Side-chain substitutions in a minibinder against 4a-hydroxytetrahydrobiopterin dehydratase

The target is 4a-hydroxytetrahydrobiopterin dehydratase from Paraperlucidibaca.

Target sequence, possibly a single domain of the protein: MNTLWPQWQTRDDGLHIAMGFANFDAVQGFVTELMAWAQRNDHHPEVSFGYAQATVRWFSHDAGAITERDQRAARATQQLMTTWGATVS

Starting binder sequence: MRSRRRAYLEAAQVALEFLKAFKEGRLPEEYVEELEEWFRRNFRGAKFKVKVILDAEDPRAEFTLVLN

A model of the two together, with the target as the first chain:
């Protein structure tokens, strides 16, 4: 089981991470695969993205808290960040 | 809600194509309003925000997609 990177920020409204990419093709790949993961797992993040950056927030609204579903989703996000060459901001 | 969840993936794909067009200089300002209207009509229940960032060296749009 992969450990969450220390750059994940725990806030009242979820687990947050910010990242940069070398180019827009990498942003596109990351966001597309992240949303595909969300669909397969029926758990969706808040995602902001631009030309070379993105932020992701995981939160369980049904629980009103961060849960194991969010931690599992954060680990999957880390794997996708590695796949697409993201640099943690 | 399967169709709403698929709509979020489709919305992300549309937003990515919009950002590509904006980066290539093919995006007139009124296109942002049309995109927001299109999202309202086609992806009800999703929060969608667009911010145009006019940086002289890196003009871009930023999208936030949230499931309600």
């Amino acid at each position: 089981m992969n450990t969450l990177w220390p750059q994940w920020q725990t806030r009242d409204d979820g687990l947050h991470i910010a990242m940069g990419f070398a180019n827009f093709d990498a942003v596109q790949g990351f966001v597309t695969e992240l949303m595909a993961w969300a669909q397969r797992n029926d758990h969706h993040p808040e995602v902001s993205f631009g030309y070379a950056q993105a932020t992701v927030r995981w939160f369980s609204h049904d629980a009103g808290a961060i849960t194991e579903r969010d931690q599992r989703a954060a680990r999957a996000t880390q794997q996708l960040m590695t796949t697409w060459g993201a640099t943690v901001s | 809600m399967r169709s709403r969840r698929r709509a979020y993936l489709e919305a992300a794909q549309v937003a990515l194509e919009f950002l590509k067009a904006f980066k290539e200089g093919r995006l007139p300002e009124e296109y942002v309003e049309e995109l927001e209207e299109w999202f309202r009509r086609n992806f009800r229940g999703a929060k969608f925000k667009v911010k145009v960032i006019l940086d002289a060296e890196d003009p871009r749009a930023e999208f936030t997609l949230v499931l309600n």

All structures and changes in binding described here are computational predictions rather than measurements.

1. The first trial makes the substitution F63->R in the starting design, the initial parent sequence. On the binder's second strand, F63 lies against target F49 and pairs with its backbone. The substitution is predicted to weaken the interaction, and the parent sequence is kept. The variant cannot be placed reliably on the target, but a charged side chain is probably a poor partner for this aromatic surface.

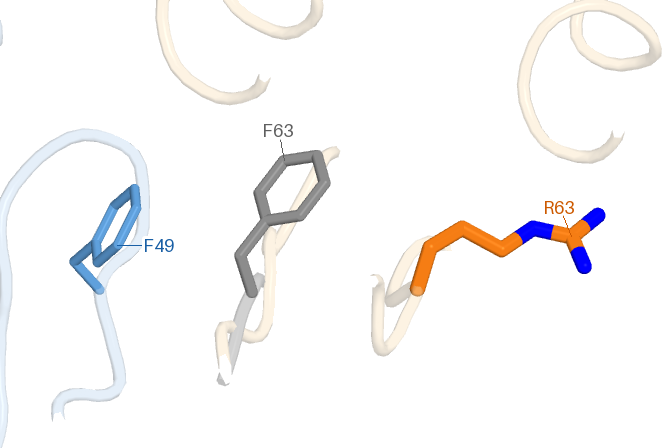
F63->R beside target F49, with the variant overlaid on the parent pose, the old side chain in gray, the new in orange and the target's residues in blue. Here and below, any dashes link polar atoms that lie close in one sampled model; the text goes by what most predictions agree on, which may be fewer bonds.

2. K23->H/F63->I alters the same strand position together with K23, which rests on target Y51 from the binder's first helix. Relative to the parent sequence, the pair raises predicted affinity and is carried forward. H23 still meets Y51, and I63 still touches F49 but now pairs with the backbone of target V47. Binder E62 gains contact with target S48, while binder R5 leaves target D42 and H44. Isoleucine is hydrophobic and favors strands, which may suit the shifted pairing, although neither substitution can be credited alone.

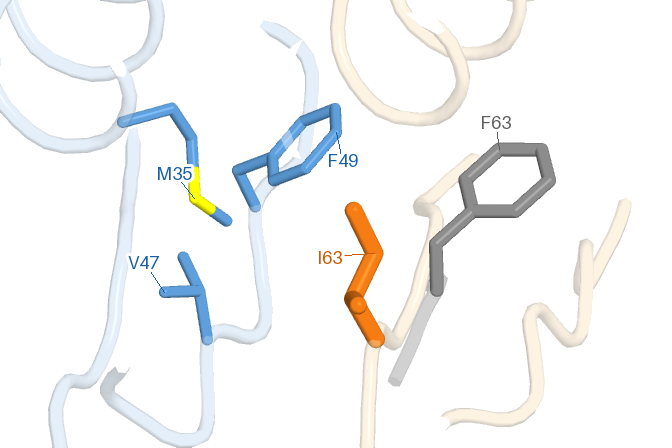
F63->I among target M35, V47 and F49, with the old binder overlaid on the new pose.

3. R5->S/L65->V replaces R5, now without a stable partner on the first helix, and L65, whose backbone hydrogen-bonds to target E46 from the second strand. The variant is expected to outperform the parent sequence as a binder, and takes its place. S5 touches target Q39 and hydrogen-bonds to target H44, while V65 keeps the bond to E46 and also packs against it. Shorter side chains may fit more closely here, but their contributions are not separated.

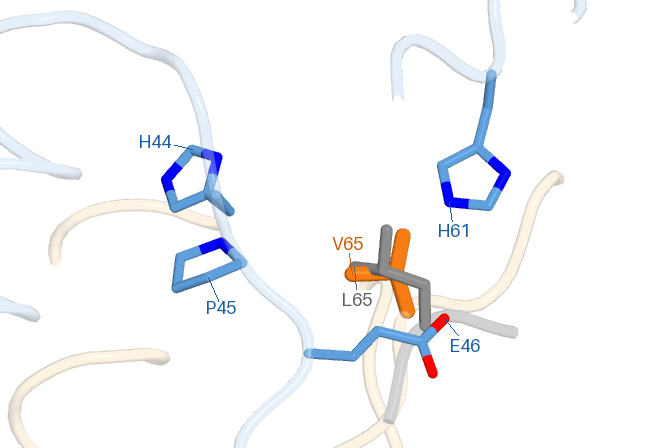
L65->V with target H44, P45, E46 and H61.

4. S5->Q/Y8->N changes that serine and its helical neighbor Y8, which lies against target M35, H44 and P45 and hydrogen-bonds to the P45 backbone. In the modelled complex this is a strongly affinity-reducing change, and it is discarded. Q5 bonds to target D42 and touches H44, but N8 only grazes M35 and H44, and the strand pairing slips back to its starting register. Loss of the broad aromatic ring is a plausible cause, though Q5 may contribute.

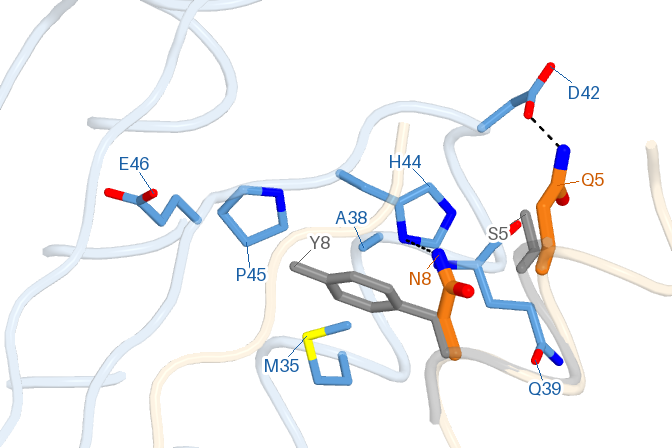
S5->Q/Y8->N near target M35, Q39, D42, H44 and P45.

5. V66->R affects a binder loop residue that makes no persistent contact with the target. The substitution is predicted to weaken the interaction greatly, so valine stays. R66 finds no lasting partner either, and the contacts do not explain the loss.

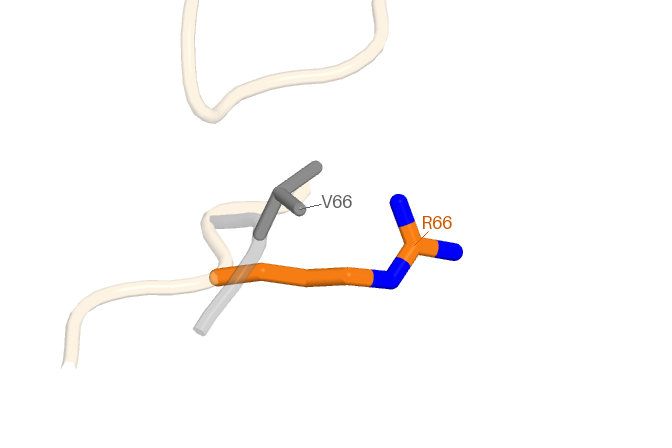
V66->R, with no target residue near enough to draw.

6. A15->R replaces a small side chain on the binder's first helix that sits against target F49. With the parent sequence as the baseline, computed affinity falls sharply, and alanine is retained. No dependable bound arrangement emerges for the variant. The likely difficulty is that a long, charged side chain cannot occupy the space a methyl group fills beside the ring.

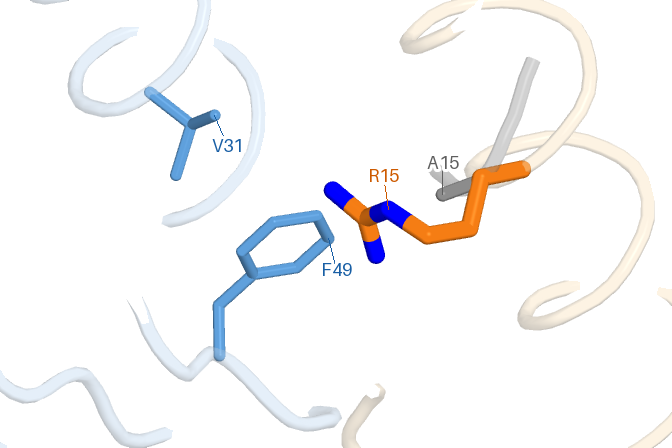
A15->R near target V31 and F49, with the variant overlaid on the parent pose.

7. L19->V/V66->R combines the loop arginine with a shortening of L19, which contacts target F24 and F49 from the first helix. The parent sequence is expected to remain the better binder and is kept. V19 retains both aromatic partners and adds target G50, while R66 stays unengaged. Binder Y8 and L9 reach target Q39, but binder A15 leaves F49, and binder S5 and V65 lose their hydrogen bonds. Because the decline is milder than with V66->R alone, it cannot be blamed on V19.

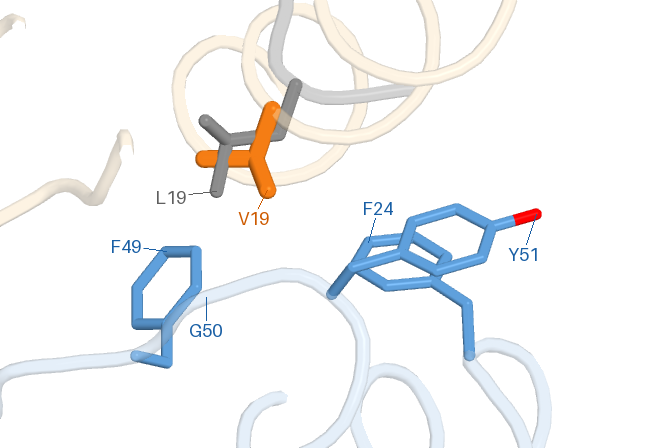
L19->V among target F24, F49, G50 and Y51.

8. L9->R exchanges a first-helix leucine that rests on target M35. The change is modelled as affinity-reducing and is not adopted. R9 keeps M35, reaches target A36 and hydrogen-bonds to target Q39. Binder Q13 also bonds to target T32, although binder V65 loses its backbone bond to target E46. The new polar contacts may not repay that loss or the cost of placing a charge against methionine.

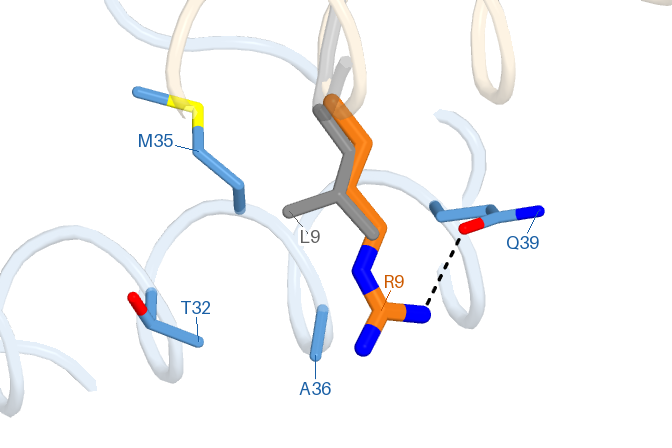
L9->R with target T32, M35, A36 and Q39.

9. L19->K/V65->L puts lysine at the binder position facing target F24 and F49, and restores leucine where valine contacts target E46. Together they are predicted to weaken the interaction severely, and both are dropped. The variant has no trustworthy pose from which to read contacts. Burying a charge among aromatic rings is probably costly, but the reversion at position 65 may also matter.

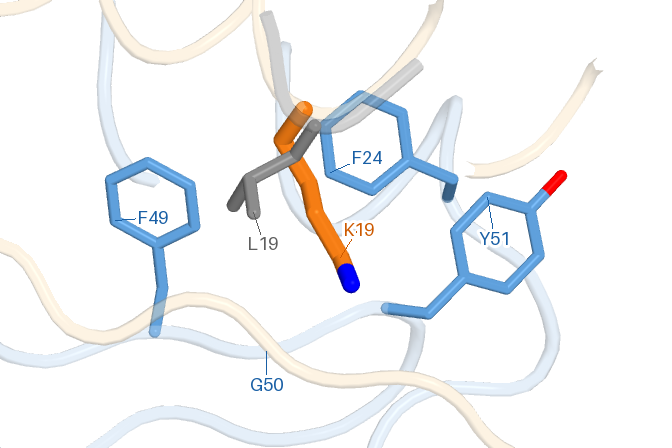
L19->K beside target F24, F49, G50 and Y51.

10. Y8->V/L9->F moves the aromatic ring one place along the binder's helix, where Y8 covers target M35, H44 and P45 and L9 touches M35. The pair lowers predicted affinity relative to the parent sequence, which stands. F9 spreads over target T32, M35 and A36, but V8 holds only H44, and binder S5 loses its bond to that histidine. As in trial 4, a smaller residue seems unable to replace the tyrosine, although neither trial isolates it.

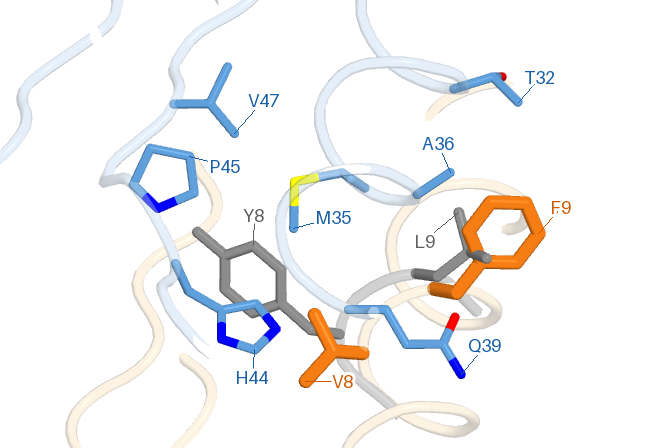
Y8->V/L9->F near target T32, M35, A36, H44 and P45.

11. H23->D introduces an acid where the binder's histidine lies against target Y51. The variant is expected to roughly match the parent sequence as a binder, so histidine remains. D23 keeps the contact and adds a backbone hydrogen bond to Y51, which binder L19 and P59 also engage. Lysine, histidine and aspartate all reach this tyrosine, suggesting that the contact depends little on charge.

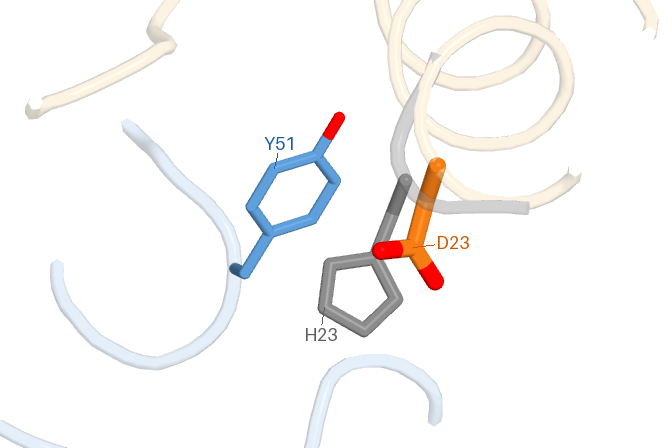
H23->D beside target Y51.

12. L35->T lies on the binder's second helix, where the leucine has no sustained contact with the target. In the modelled complex it is an affinity-enhancing change, and the variant becomes the parent sequence. T35 has no such contact either, so the interface offers no direct explanation. An effect on the binder's own fold is possible.

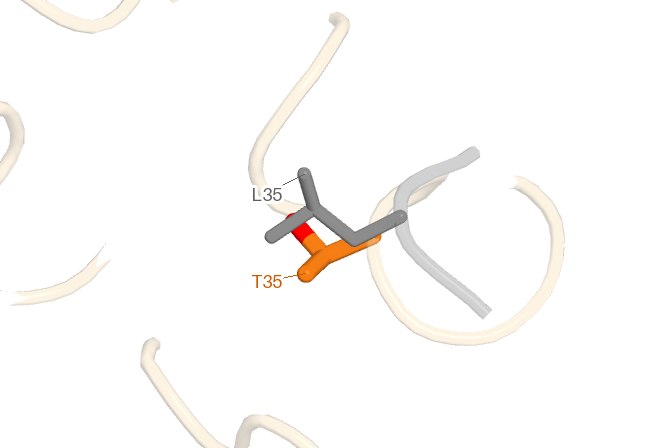
Binder L35->T, with no target residue within drawing distance.

13. R60->E/A61->I alters the binder's second strand, where R60 brushes target S48, F49, G50 and Q53, and A61 both touches F49 and pairs with its backbone. The pair is predicted to weaken the interaction greatly and is set aside. E60 has no stable partner, I61 only skims F49 and G50, and binder I63 loses its pairing with target V47. Added bulk at position 61 may pry the strands apart, though the charge reversal could share responsibility.

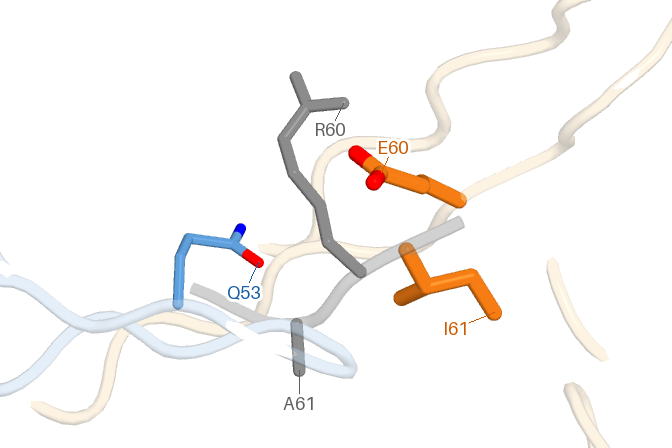
R60->E/A61->I near target Q53, with the old binder overlaid on the new pose.

14. K47->A removes a charge from a binder loop position with no regular target contact. Against the parent sequence, it lowers computed affinity, and lysine is kept. The alanine is equally unengaged, leaving the result unexplained by contacts.

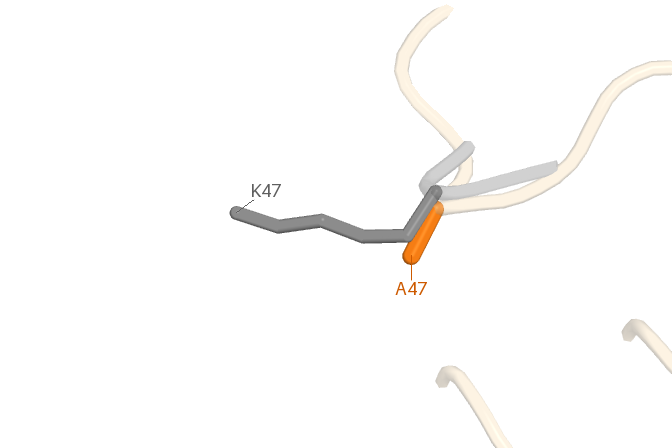
Binder K47->A, with no target residue close enough to show.

15. L19->V/K20->E changes adjacent first-helix residues that both touch target F24, with L19 also meeting target F49 and Y51 and making a backbone hydrogen bond to the latter. The parent sequence is predicted to be the better binder and is retained. V19 contacts F49 and target G50 but gives up F24 and Y51, while E20 stays on F24, close to target D25. Reduced hydrophobic coverage and repulsion between the acids are both plausible causes.

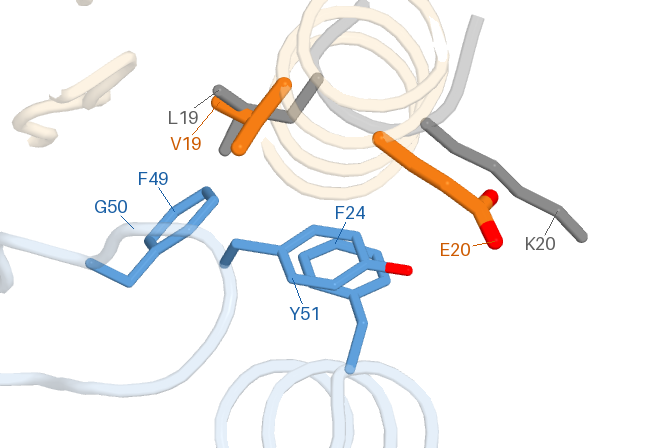
L19->V/K20->E with target F24, F49, G50 and Y51.

16. L9->R/K51->T again replaces the leucine on target M35, this time along with a lysine on the binder's first strand that has no lasting target contact. The combination is modelled as strongly affinity-reducing and is not kept. R9 lies against target M35, A36 and Q39 and hydrogen-bonds to Q39, whereas T51 gains no partner. The loss exceeds that of trial 8, which may reflect an indirect cost of T51, although the parent sequence also differs.

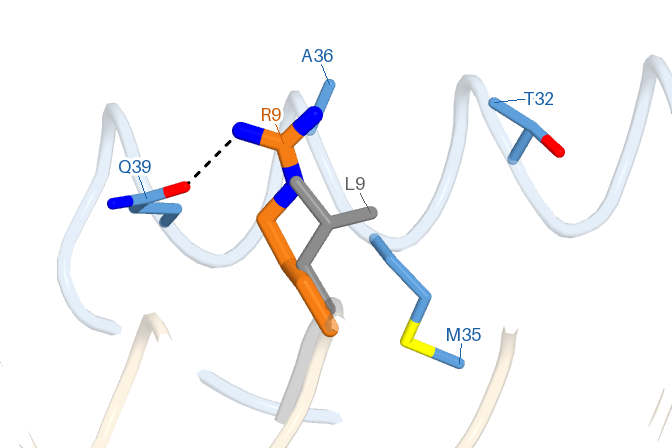
L9->R among target T32, M35, A36 and Q39.

The best design overall comes from trial 12. It carries R5->S/K23->H/L35->T/F63->I/L65->V, has a confidently modelled interface, and is predicted to bind far better than the starting design.

Final binder sequence: MRSRSRAYLEAAQVALEFLKAFHEGRLPEEYVEETEEWFRRNFRGAKFKVKVILDAEDPRAEITVVLN

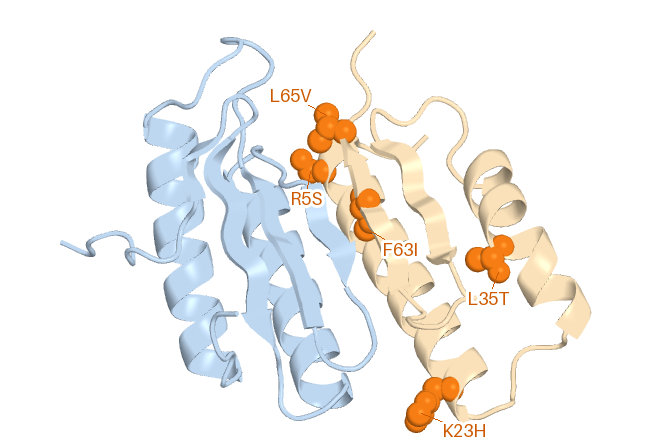
The whole final complex, with the target in pale blue, the binder in pale orange and the side chains that differ from the start as orange spheres.

The predictions favor a binder that lays a largely hydrophobic helix across target F24, V31, M35 and F49. On that helix they favor alanine at position 15 and leucine at 9 and 19, with the unvaried A12 and L16 completing the surface. Near target Q39, D42 and H44, the preferred combination is a small polar residue at binder position 5 and tyrosine at 8. Position 23, against target Y51, accepts histidine or aspartate. The evidence for positions 5, 8 and 19 comes only from paired substitutions.

Beside the helix, the predictions favor a strand that hydrogen-bonds to target E46, V47 and F49 and carries nonpolar side chains: alanine at binder position 61, isoleucine at 63 and valine at 65, again judged mostly in pairs. They disfavor arginine at binder positions 9, 15 and 63 and, less certainly, lysine at 19, an acid at 20 and extra bulk at 61. Away from the contacts, they prefer binder T35 to leucine, K47 to alanine and V66 to arginine, for reasons the interface does not reveal. Overall, they favor preserving hydrophobic packing and strand pairing over adding polar contacts at their expense.